# Interface mutations in a minibinder against ribonuclease P protein

A phenylalanine on a surface helix is the most distinctive residue of this site on the ribonuclease P protein component from Bacteria candidate phyla. The binder is a helical protein of 81 residues. All structures and binding effects described here are computed predictions, not experimental measurements.

Target sequence: MGARSSSGGARKDASGSASSRAGVKAAVGAHRLSRDARLRHSNDIQAVFQHGRREERRAFVLLWCPRPGATRVAFAASRQIRGAVSRNRAKRRLREAYRRLETRPGRLDLVFVARPSTLVVEAGAIAREMEQALVVVTRP

Starting design: DEELYRELLEEFKEEAEAVVPEFDDEFAEEFKDEVVEEFEIFFDLLKDNDDISPEEAFKIFKNMRKFKVKKLKKLLEELKQ

Predicted complex (target, then binder):
Amino acid sequence: MGARSSSGGARKDASGSASSRAGVKAAVGAHRLSRDARLRHSNDIQAVFQHGRREERRAFVLLWCPRPGATRVAFAASRQIRGAVSRNRAKRRLREAYRRLETRPGRLDLVFVARPSTLVVEAGAIAREMEQALVVVTRP
Amino acid sequence: DEELYRELLEEFKEEAEAVVPEFDDEFAEEFKDEVVEEFEIFFDLLKDNDDISPEEAFKIFKNMRKFKVKKLKKLLEELKQ
Repeated sequence: MGARSSSGGARKDASGSASSRAGVKAAVGAHRLSRDARLRHSNDIQAVFQHGRREERRAFVLLWCPRPGATRVAFAASRQIRGAVSRNRAKRRLREAYRRLETRPGRLDLVFVARPSTLVVEAGAIAREMEQALVVVTRP
Repeated sequence: DEELYRELLEEFKEEAEAVVPEFDDEFAEEFKDEVVEEFEIFFDLLKDNDDISPEEAFKIFKNMRKFKVKKLKKLLEELKQ
């Protein structure tokens, strides 16, 4: 006889509240990568793939393209990383490394693609690879 | 949208196979791997960004395919010279 104490009752309507709060929290930029700093529009993403350049590192591949405005960034996972949990963890590790950067480049659209080693290297190593890649990308 | 993803990938494989026989097996595999990788990266970005419609995603994948085929044809022209 299973206890159905959690099963349905008044607490099953949590689905509505979770969805609503996620949308609102995305708008708060002070504690997150802001919406304006995200590369989101399909035309801009497509331009990075069509005209951008590639910089490879152990933990990720960086795709990048110059732009006239402030830098925007997106995070993806390589097809070699399997499973939603691992793919989301890899993207989160890249996001956190990017947020730790003391300086961010200006006037670029960036896509960081996690490689499998993203899941096993130290978080500090990811950030160091990002700094190294961004030095190359911003070289005059 | 897994079904749209699979349809786009199948269309790409057909187009790539039309071009691939002009290259040796190693180059053909590298080209297929590169385009599949770009396709999966782009699909991953779409999953993180809810404001791209399936129709828009389909057009983007078609454009990426055409661009890659153009690059391959241009490379082939340069190798023949």

Target Phe49 forms a nonpolar patch with Ile45, Ala74, Ala76, Val111 and Val113, bordered by polar and basic residues. In the starting design, the binder's second helix covers this patch with Ile41, Phe42 and Leu45. The following loop passes target Arg40, and the third helix runs along target Ser42, Gln46, Phe49 and Gln50. Each candidate is made from, and compared with, the best design so far, called the working design.

## 1. E37D/I41V/I60K

E37D/I41V/I60K is predicted to bind better than the starting design. In the binder's second helix, Asp37 hydrogen-bonds to target Ser78, whereas glutamate only grazes target Arg79, and the smaller Val41 retains contact with target Phe49 and Val113. In the third helix, Lys60 still rests against target Ser42 and adds hydrogen bonds to target Asn43 and Gln46.

Binder Leu46 also gains contact with target Ile45, while binder Asp44 loses its links to target Ala77 and Lys91. Better polar pairing around the patch may explain the gain, though no mutation is isolated. All three are carried forward.

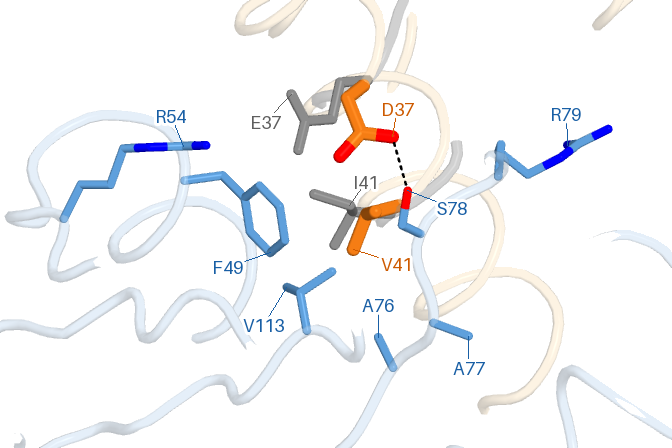
I41V and E37D near target Phe49, Ser78, Arg79 and Val113, with old side chains in gray, new ones in orange and target residues in blue. Only one of the repeated predictions is pictured each time, with dashes for its possible hydrogen bonds; the discussion ignores those that don't recur across predictions.

## 2. L45M/D51P/F67M

Predicted binding is much weaker with L45M/D51P/F67M, and the candidate is dropped. In the working design, Leu45 lies against target Ile45, Phe49 and Ala76, loop residue Asp51 brushes target Arg40 and His41, and Phe67 meets target Gln50 and His51. The candidate cannot be placed reliably on the target. Proline might distort the loop, but its effect cannot be separated from those of the methionines.

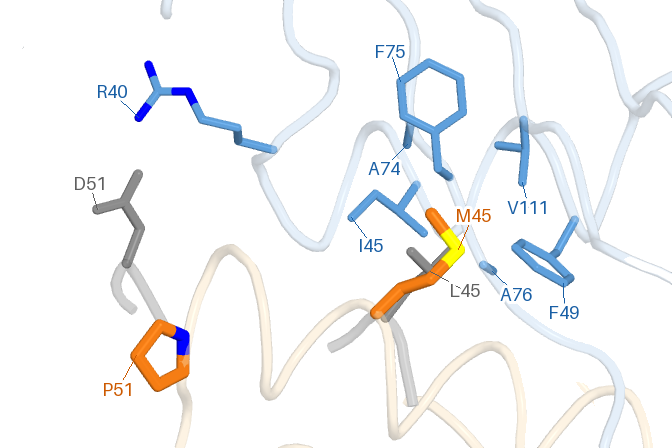
L45M and D51P with target Arg40, Ile45, Phe49 and Ala76.

## 3. E38N/L45Y/D51M

E38N/L45Y/D51M comes out far behind in the prediction and is not kept. Binder Asn38 lacks the charge that lets glutamate form a salt bridge with target Arg54, and Met51 removes an acid from the binder's loop. Binder Tyr45 puts a large ring with a polar tip where leucine fits the nonpolar patch. Crowding and lost charge pairing are plausible causes, although no dependable complex is available to show them.

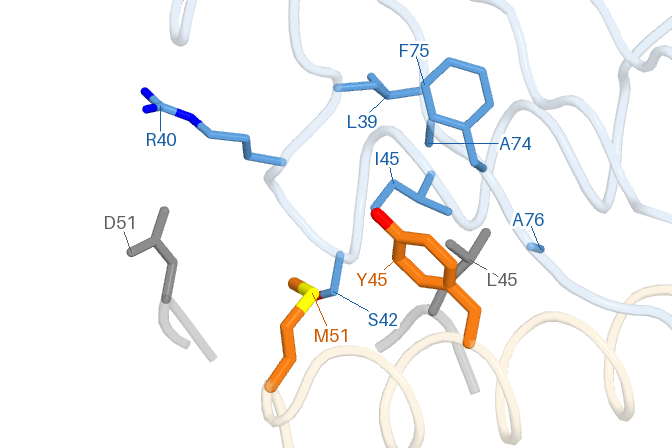
L45Y and D51M beside target Arg40, Ser42, Ile45 and Ala76.

## 4. D44E/L46Y

D44E/L46Y is predicted to bind much worse, so the working design stands. In its second helix, Asp44 lightly touches target Ala77 and Arg79, and Leu46 sits against target Ser42 and Ile45. The new contacts are uncertain. Since glutamate preserves the charge, the bulk of tyrosine beside the target helix is a reasonable, unproven suspect.

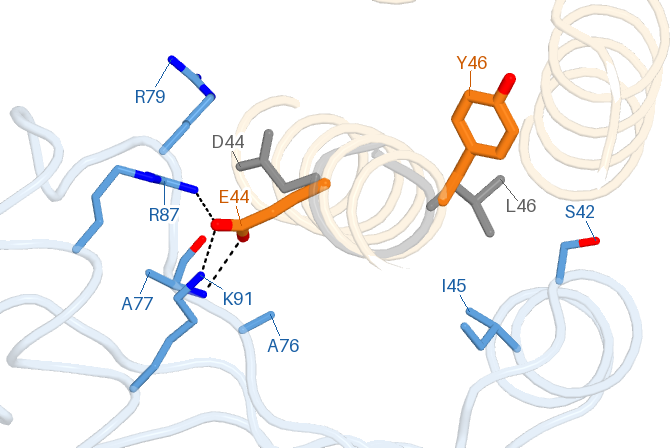
D44E and L46Y near target Ser42, Ile45, Ala77 and Arg79.

## 5. V41R/D51K/M64Y

With V41R/D51K/M64Y, predicted binding is far weaker, and the mutations are discarded. Binder Val41 contacts target Phe49 and Val113, an unfavorable setting for charged arginine. Binder Lys51 reverses a charge near target Arg40, and binder Tyr64 replaces a flexible methionine lying along target Gln46, Phe49 and Gln50. Any of these could contribute, and the candidate has no well-defined placement to distinguish them.

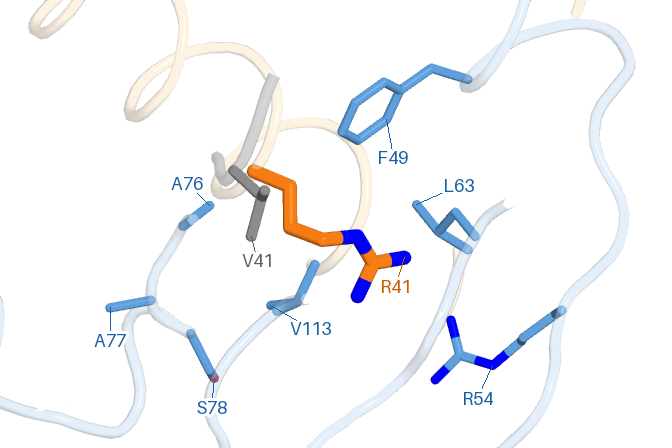
V41R laid onto the earlier design's pose, with target Phe49, Arg54, Leu63 and Val113.

## 6. F42I/L45F/L46I

F42I/L45F/L46I falls far behind in the prediction and is set aside. All three original binder residues touch target Ile45, and binder Phe42 and Leu45 also meet target Phe49. The replacements remain hydrophobic, yet no reliable complex emerges. This suggests that shape matters here: moving the aromatic ring and adding side chains that branch close to the backbone may spoil the fit.

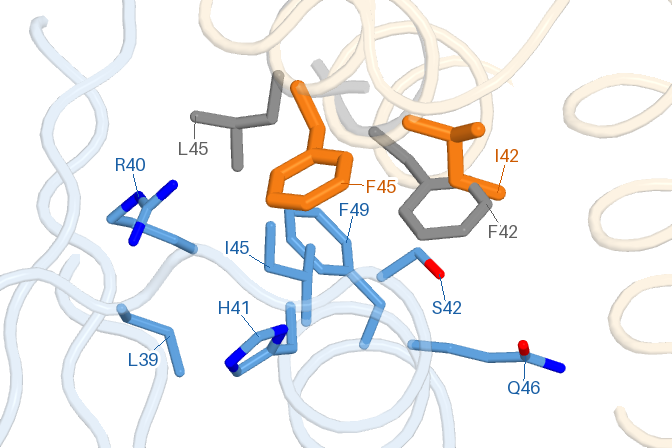
L45F and F42I laid onto the earlier design's pose, near target Ser42, Ile45, Gln46 and Phe49.

## 7. E40I/N49Y

E40I/N49Y is predicted to bind far worse and is not retained. In the working design, Glu40 lies against target Arg79, and loop residue Asn49 hydrogen-bonds to the backbone of target Arg40. Isoleucine removes a complementary charge, and tyrosine is probably too long to reproduce the backbone bond. Both explanations are inferences, since the candidate's position is unresolved.

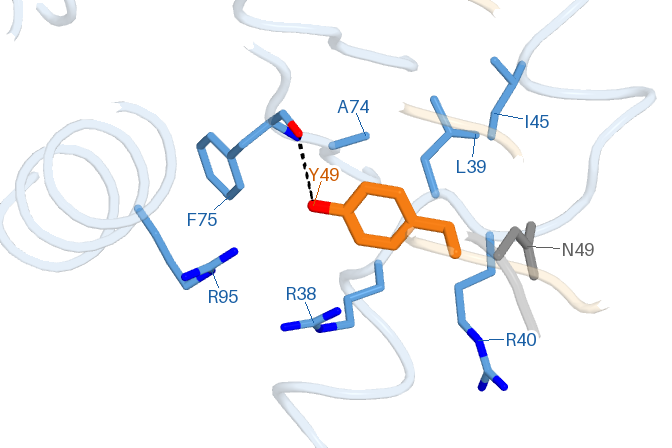
N49Y among target Arg38, Leu39, Arg40 and Ile45.

## 8. E40R/V41S

Predicted binding is weaker for E40R/V41S, which leaves the working design unchanged. Binder Arg40 replaces an acid next to target Arg79, inviting repulsion. Binder Ser41 offers target Phe49 and Val113 less nonpolar surface than valine does. Either could account for the loss, but the modelled arrangement is too uncertain to supply new contacts.

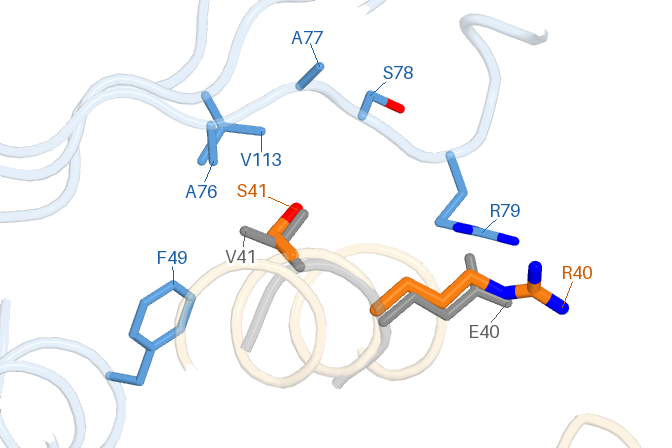
V41S and E40R with target Phe49, Arg79 and Val113.

## 9. F42Y/L45F/I52M

F42Y/L45F/I52M comes out far behind in the prediction and is dropped. Binder Tyr42 adds a hydroxyl to a ring that contacts target Ile45, Gln46 and Phe49, while binder Met52 replaces a loop isoleucine resting on target Ser42. No trustworthy placement results. An aromatic residue at binder position 45 again accompanies a large loss, suggesting limited room there, although it never appears alone.

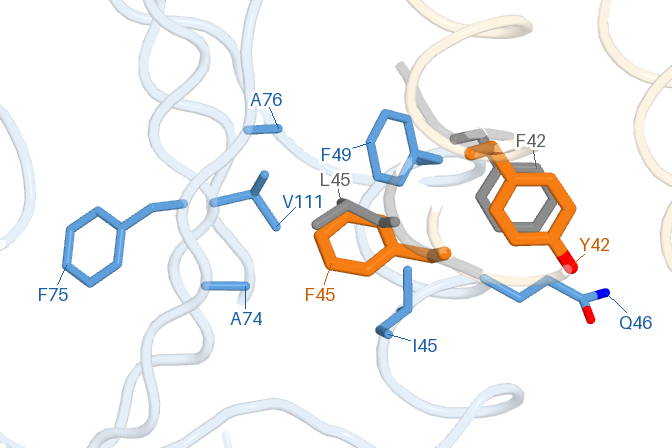
L45F and F42Y near target Ile45, Gln46, Phe49 and Ala76.

## 10. E34Y/E40D/K60Q

E34Y/E40D/K60Q is predicted to bind worse and is not carried forward. Tyrosine cannot keep the salt bridge between binder Glu34 and target Arg54, and binder Asp40 shortens the acid beside target Arg79. Binder Gln60 is shorter than lysine and uncharged, so it may not preserve the hydrogen bonds to target Asn43 and Gln46. Without a reliable complex, these effects remain conjectural.

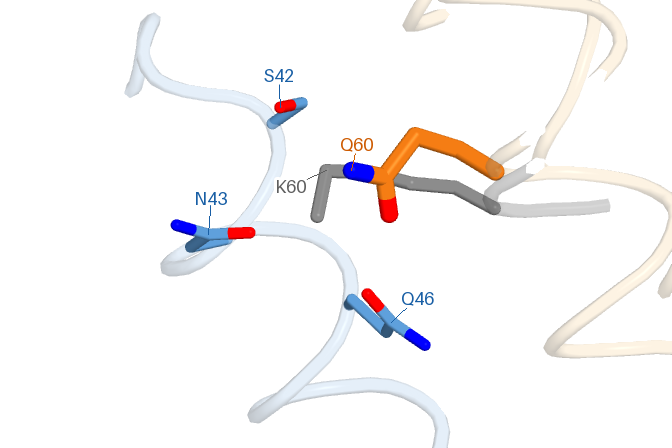
K60Q beside target Ser42, Asn43 and Gln46.

## 11. F27D/F67H/K73R

Predicted binding is much stronger with F27D/F67H/K73R, which becomes the working design. In the binder's third helix, Phe67 lies against target Gln50 and His51. Its replacement, His67, keeps the Gln50 contact and hydrogen-bonds to that residue's backbone, so a polar ring appears to suit the end of the target helix. Binder Asp37 also gains a bond to the backbone of target Arg79.

Binder positions 27 and 73 have no persistent target contact before or after mutation. They may still act indirectly, so histidine cannot take sole credit.

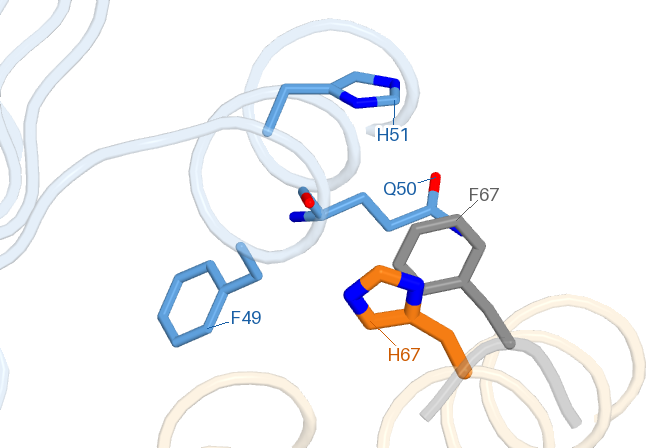
F67H with target Phe49, Gln50 and His51.

## 12. V36P/D37M/L45Y

V36P/D37M/L45Y is predicted to bind much worse and is discarded. Binder Val36 has no lasting target contact, but proline there could disrupt the second helix. Binder Met37 lacks the carboxylate that pairs with target Ser78 and the Arg79 backbone, and binder Tyr45 again substitutes a ring for leucine at the nonpolar patch. The candidate finds no dependable placement, and any of these changes may be responsible.

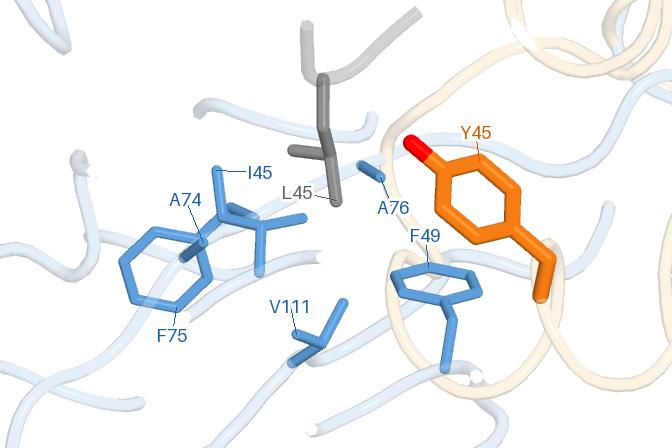
L45Y laid onto the earlier design's pose, with target Ile45, Phe49, Ala76 and Val111.

## 13. E34F/V36I/H67F

E34F/V36I/H67F comes out behind in the prediction, and the working design stays. Binder Phe34 touches target Arg54, as glutamate does, but offers no opposite charge. Binder Ile36 gains contact with target Arg79. Restoring binder Phe67 keeps the packing against target Gln50 but removes the backbone hydrogen bond. The result is consistent with that bond being useful, without isolating it.

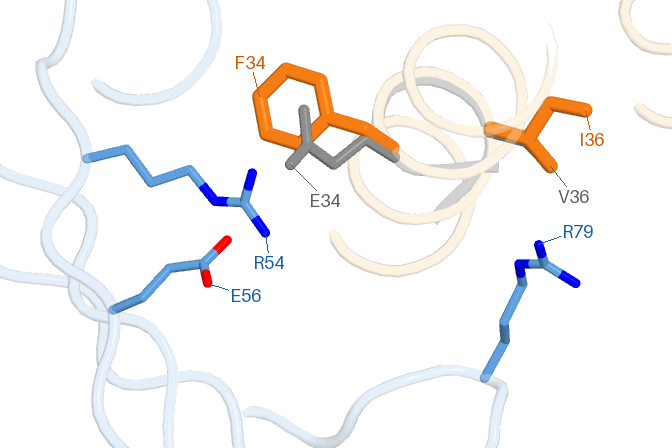
E34F and V36I near target Arg54, Glu56 and Arg79.

## 14. D33Q/L45M

D33Q/L45M comes out ahead in the prediction, and both mutations enter the working design. Binder Met45 retains leucine's contacts with target Ile45, Phe49 and Ala76 and also reaches target Val111. A flexible, unbranched chain may fit where rings do not. Binder position 33 makes no consistent target contact in either form.

Elsewhere, binder Glu34 is no longer close to the like charge of target Glu56, and binder Asp37 loses its bond to the backbone of target Arg79. L45M also occurs in candidate 2, so that loss probably reflects the accompanying mutations or the earlier background.

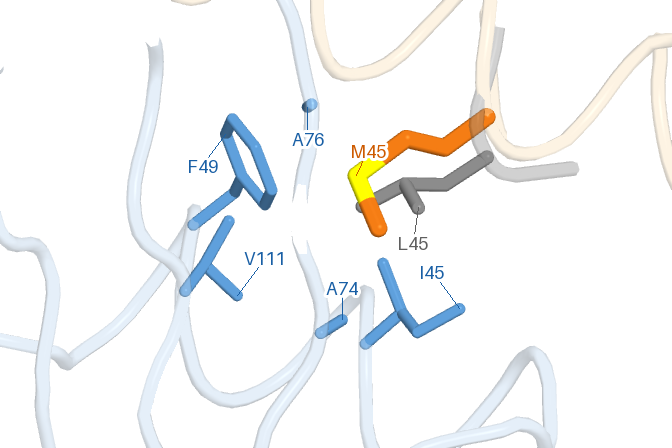
L45M with the old binder laid onto the new pose, among target Ile45, Phe49, Ala76 and Val111.

## 15. F31L/M64Q

Predicted binding is weaker with F31L/M64Q, so neither mutation is kept. Binder Met64 lies against target Phe49 and Gln50. Glutamine still touches Phe49 and hydrogen-bonds to its backbone, but loses the Gln50 contact. The new bond may not repay the loss of nonpolar packing. Binder position 31 stays clear of the target, though its mutation could affect the binder's own fold.

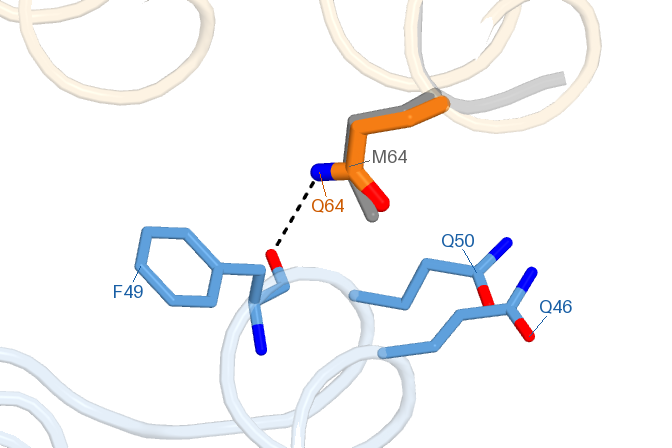
M64Q beside target Gln46, Phe49 and Gln50.

## 16. E38L/I52N

E38L/I52N is predicted to bind far worse and is set aside. Binder Leu38 trades the salt bridge with target Arg54 for contact with target Leu63. In the binder's loop, Asn52 hydrogen-bonds to target Ser42 in place of isoleucine's packing.

Other contacts shift too: binder Leu46 leaves target Ile45, binder Lys60 loses its bond to target Gln46, and binder Glu34 stops packing against target Arg54 and nears target Glu56. The new interactions apparently do not offset these changes.

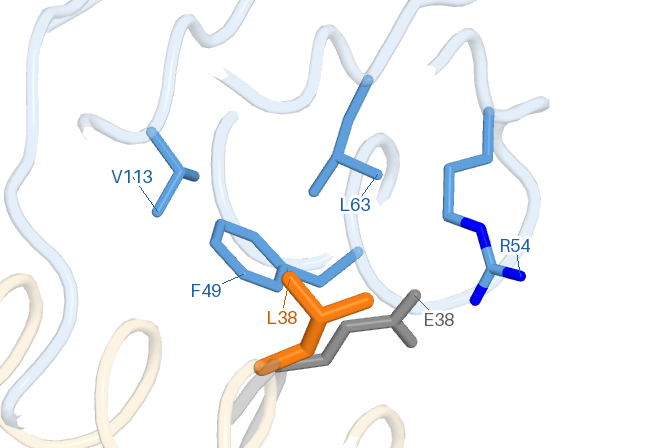
E38L with target Phe49, Arg54, Leu63 and Val113.

## 17. K13R/N49D/K71R

K13R/N49D/K71R falls behind in the prediction and is dropped. Binder Asp49 lacks asparagine's side-chain hydrogen-bond donor, loses the bond to the backbone of target Arg40, and only skims the surface. Neighboring binder residues Asp51 and Ile52 lose interactions with target Ser42, suggesting a loosened loop. In the binder's first helix, Arg13 approaches the like charge of target Arg79, another possible cost. Binder position 71 makes no regular target contact either way.

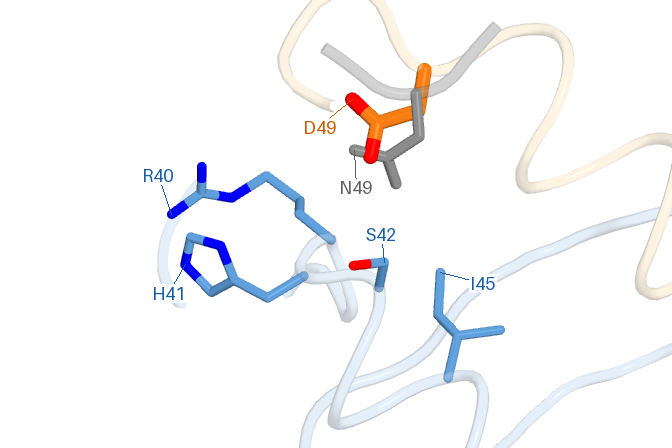
N49D near target Arg40, His41, Ser42 and Ile45.

## 18. E34K/N49G

E34K/N49G is predicted to bind worse and is not adopted. Binder Lys34 stays against target Arg54 but exchanges glutamate's salt bridge with that residue for one with target Glu56. Binder Gly49 loses the hydrogen bond to the backbone of target Arg40. As in candidate 17, losing this loop anchor is a plausible cause, though the charge reversal may contribute.

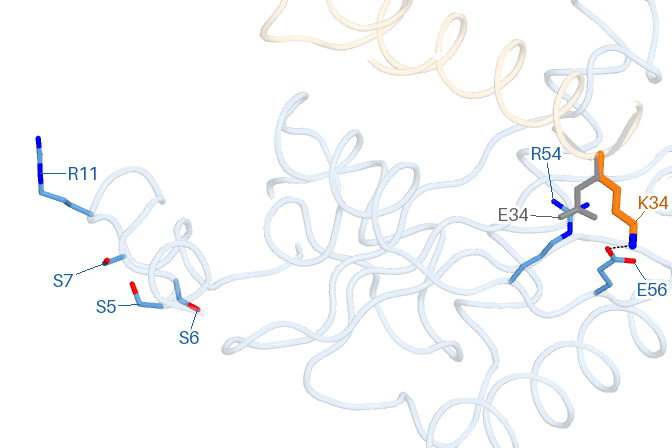
E34K with target Arg11, Arg54 and Glu56.

## The final design

The best design overall is candidate 14, which carries F27D/D33Q/E37D/I41V/L45M/I60K/F67H/K73R from candidates 1, 11 and 14. Its predicted binding is much stronger than that of the starting design, and its interface is modelled with confidence.

Final sequence: DEELYRELLEEFKEEAEAVVPEFDDEDAEEFKQEVVDEFEVFFDMLKDNDDISPEEAFKKFKNMRKHKVKKLRKLLEELKQ

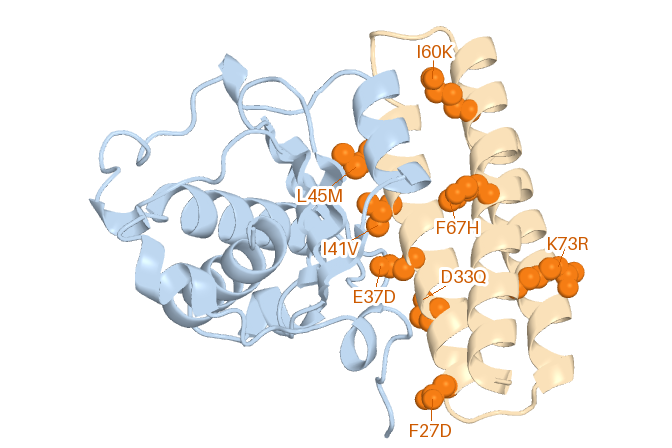
The whole final complex, with the target in pale blue, the binder in pale orange and side chains that differ from the start as orange spheres.

## What the predictions favor

The predictions favor a closely fitted nonpolar center around target Phe49 and Ile45. The binder supplies a compact Val41, an aromatic Phe42, a flexible Met45 and an aliphatic Leu46, with Met64 covering target Phe49 from the third helix.

Around this center, they favor matched polar side chains. Binder Glu34 and Glu38 pair with target Arg54, binder Glu40 and Asp44 meet target Arg79, and binder Asp37 bonds to target Ser78. In the binder's loop, Asn49 bonds to the backbone of target Arg40, while Asp51 and Ile52 engage target Ser42. In its third helix, Lys60 reaches target Asn43 and Gln46, and His67 and Lys68 bond to the target backbone at Gln50 and Phe49, respectively.

Because every candidate combines mutations, preferences at single positions remain inferences. With that caution, the predictions disfavor aromatic rings at binder position 45, charged or polar residues at binder position 41, and proline in the interface helix or loop. They also weigh against adding positive charge near target Arg40 or Arg79, and against giving up the polar contacts of binder Glu38, Asn49 and His67.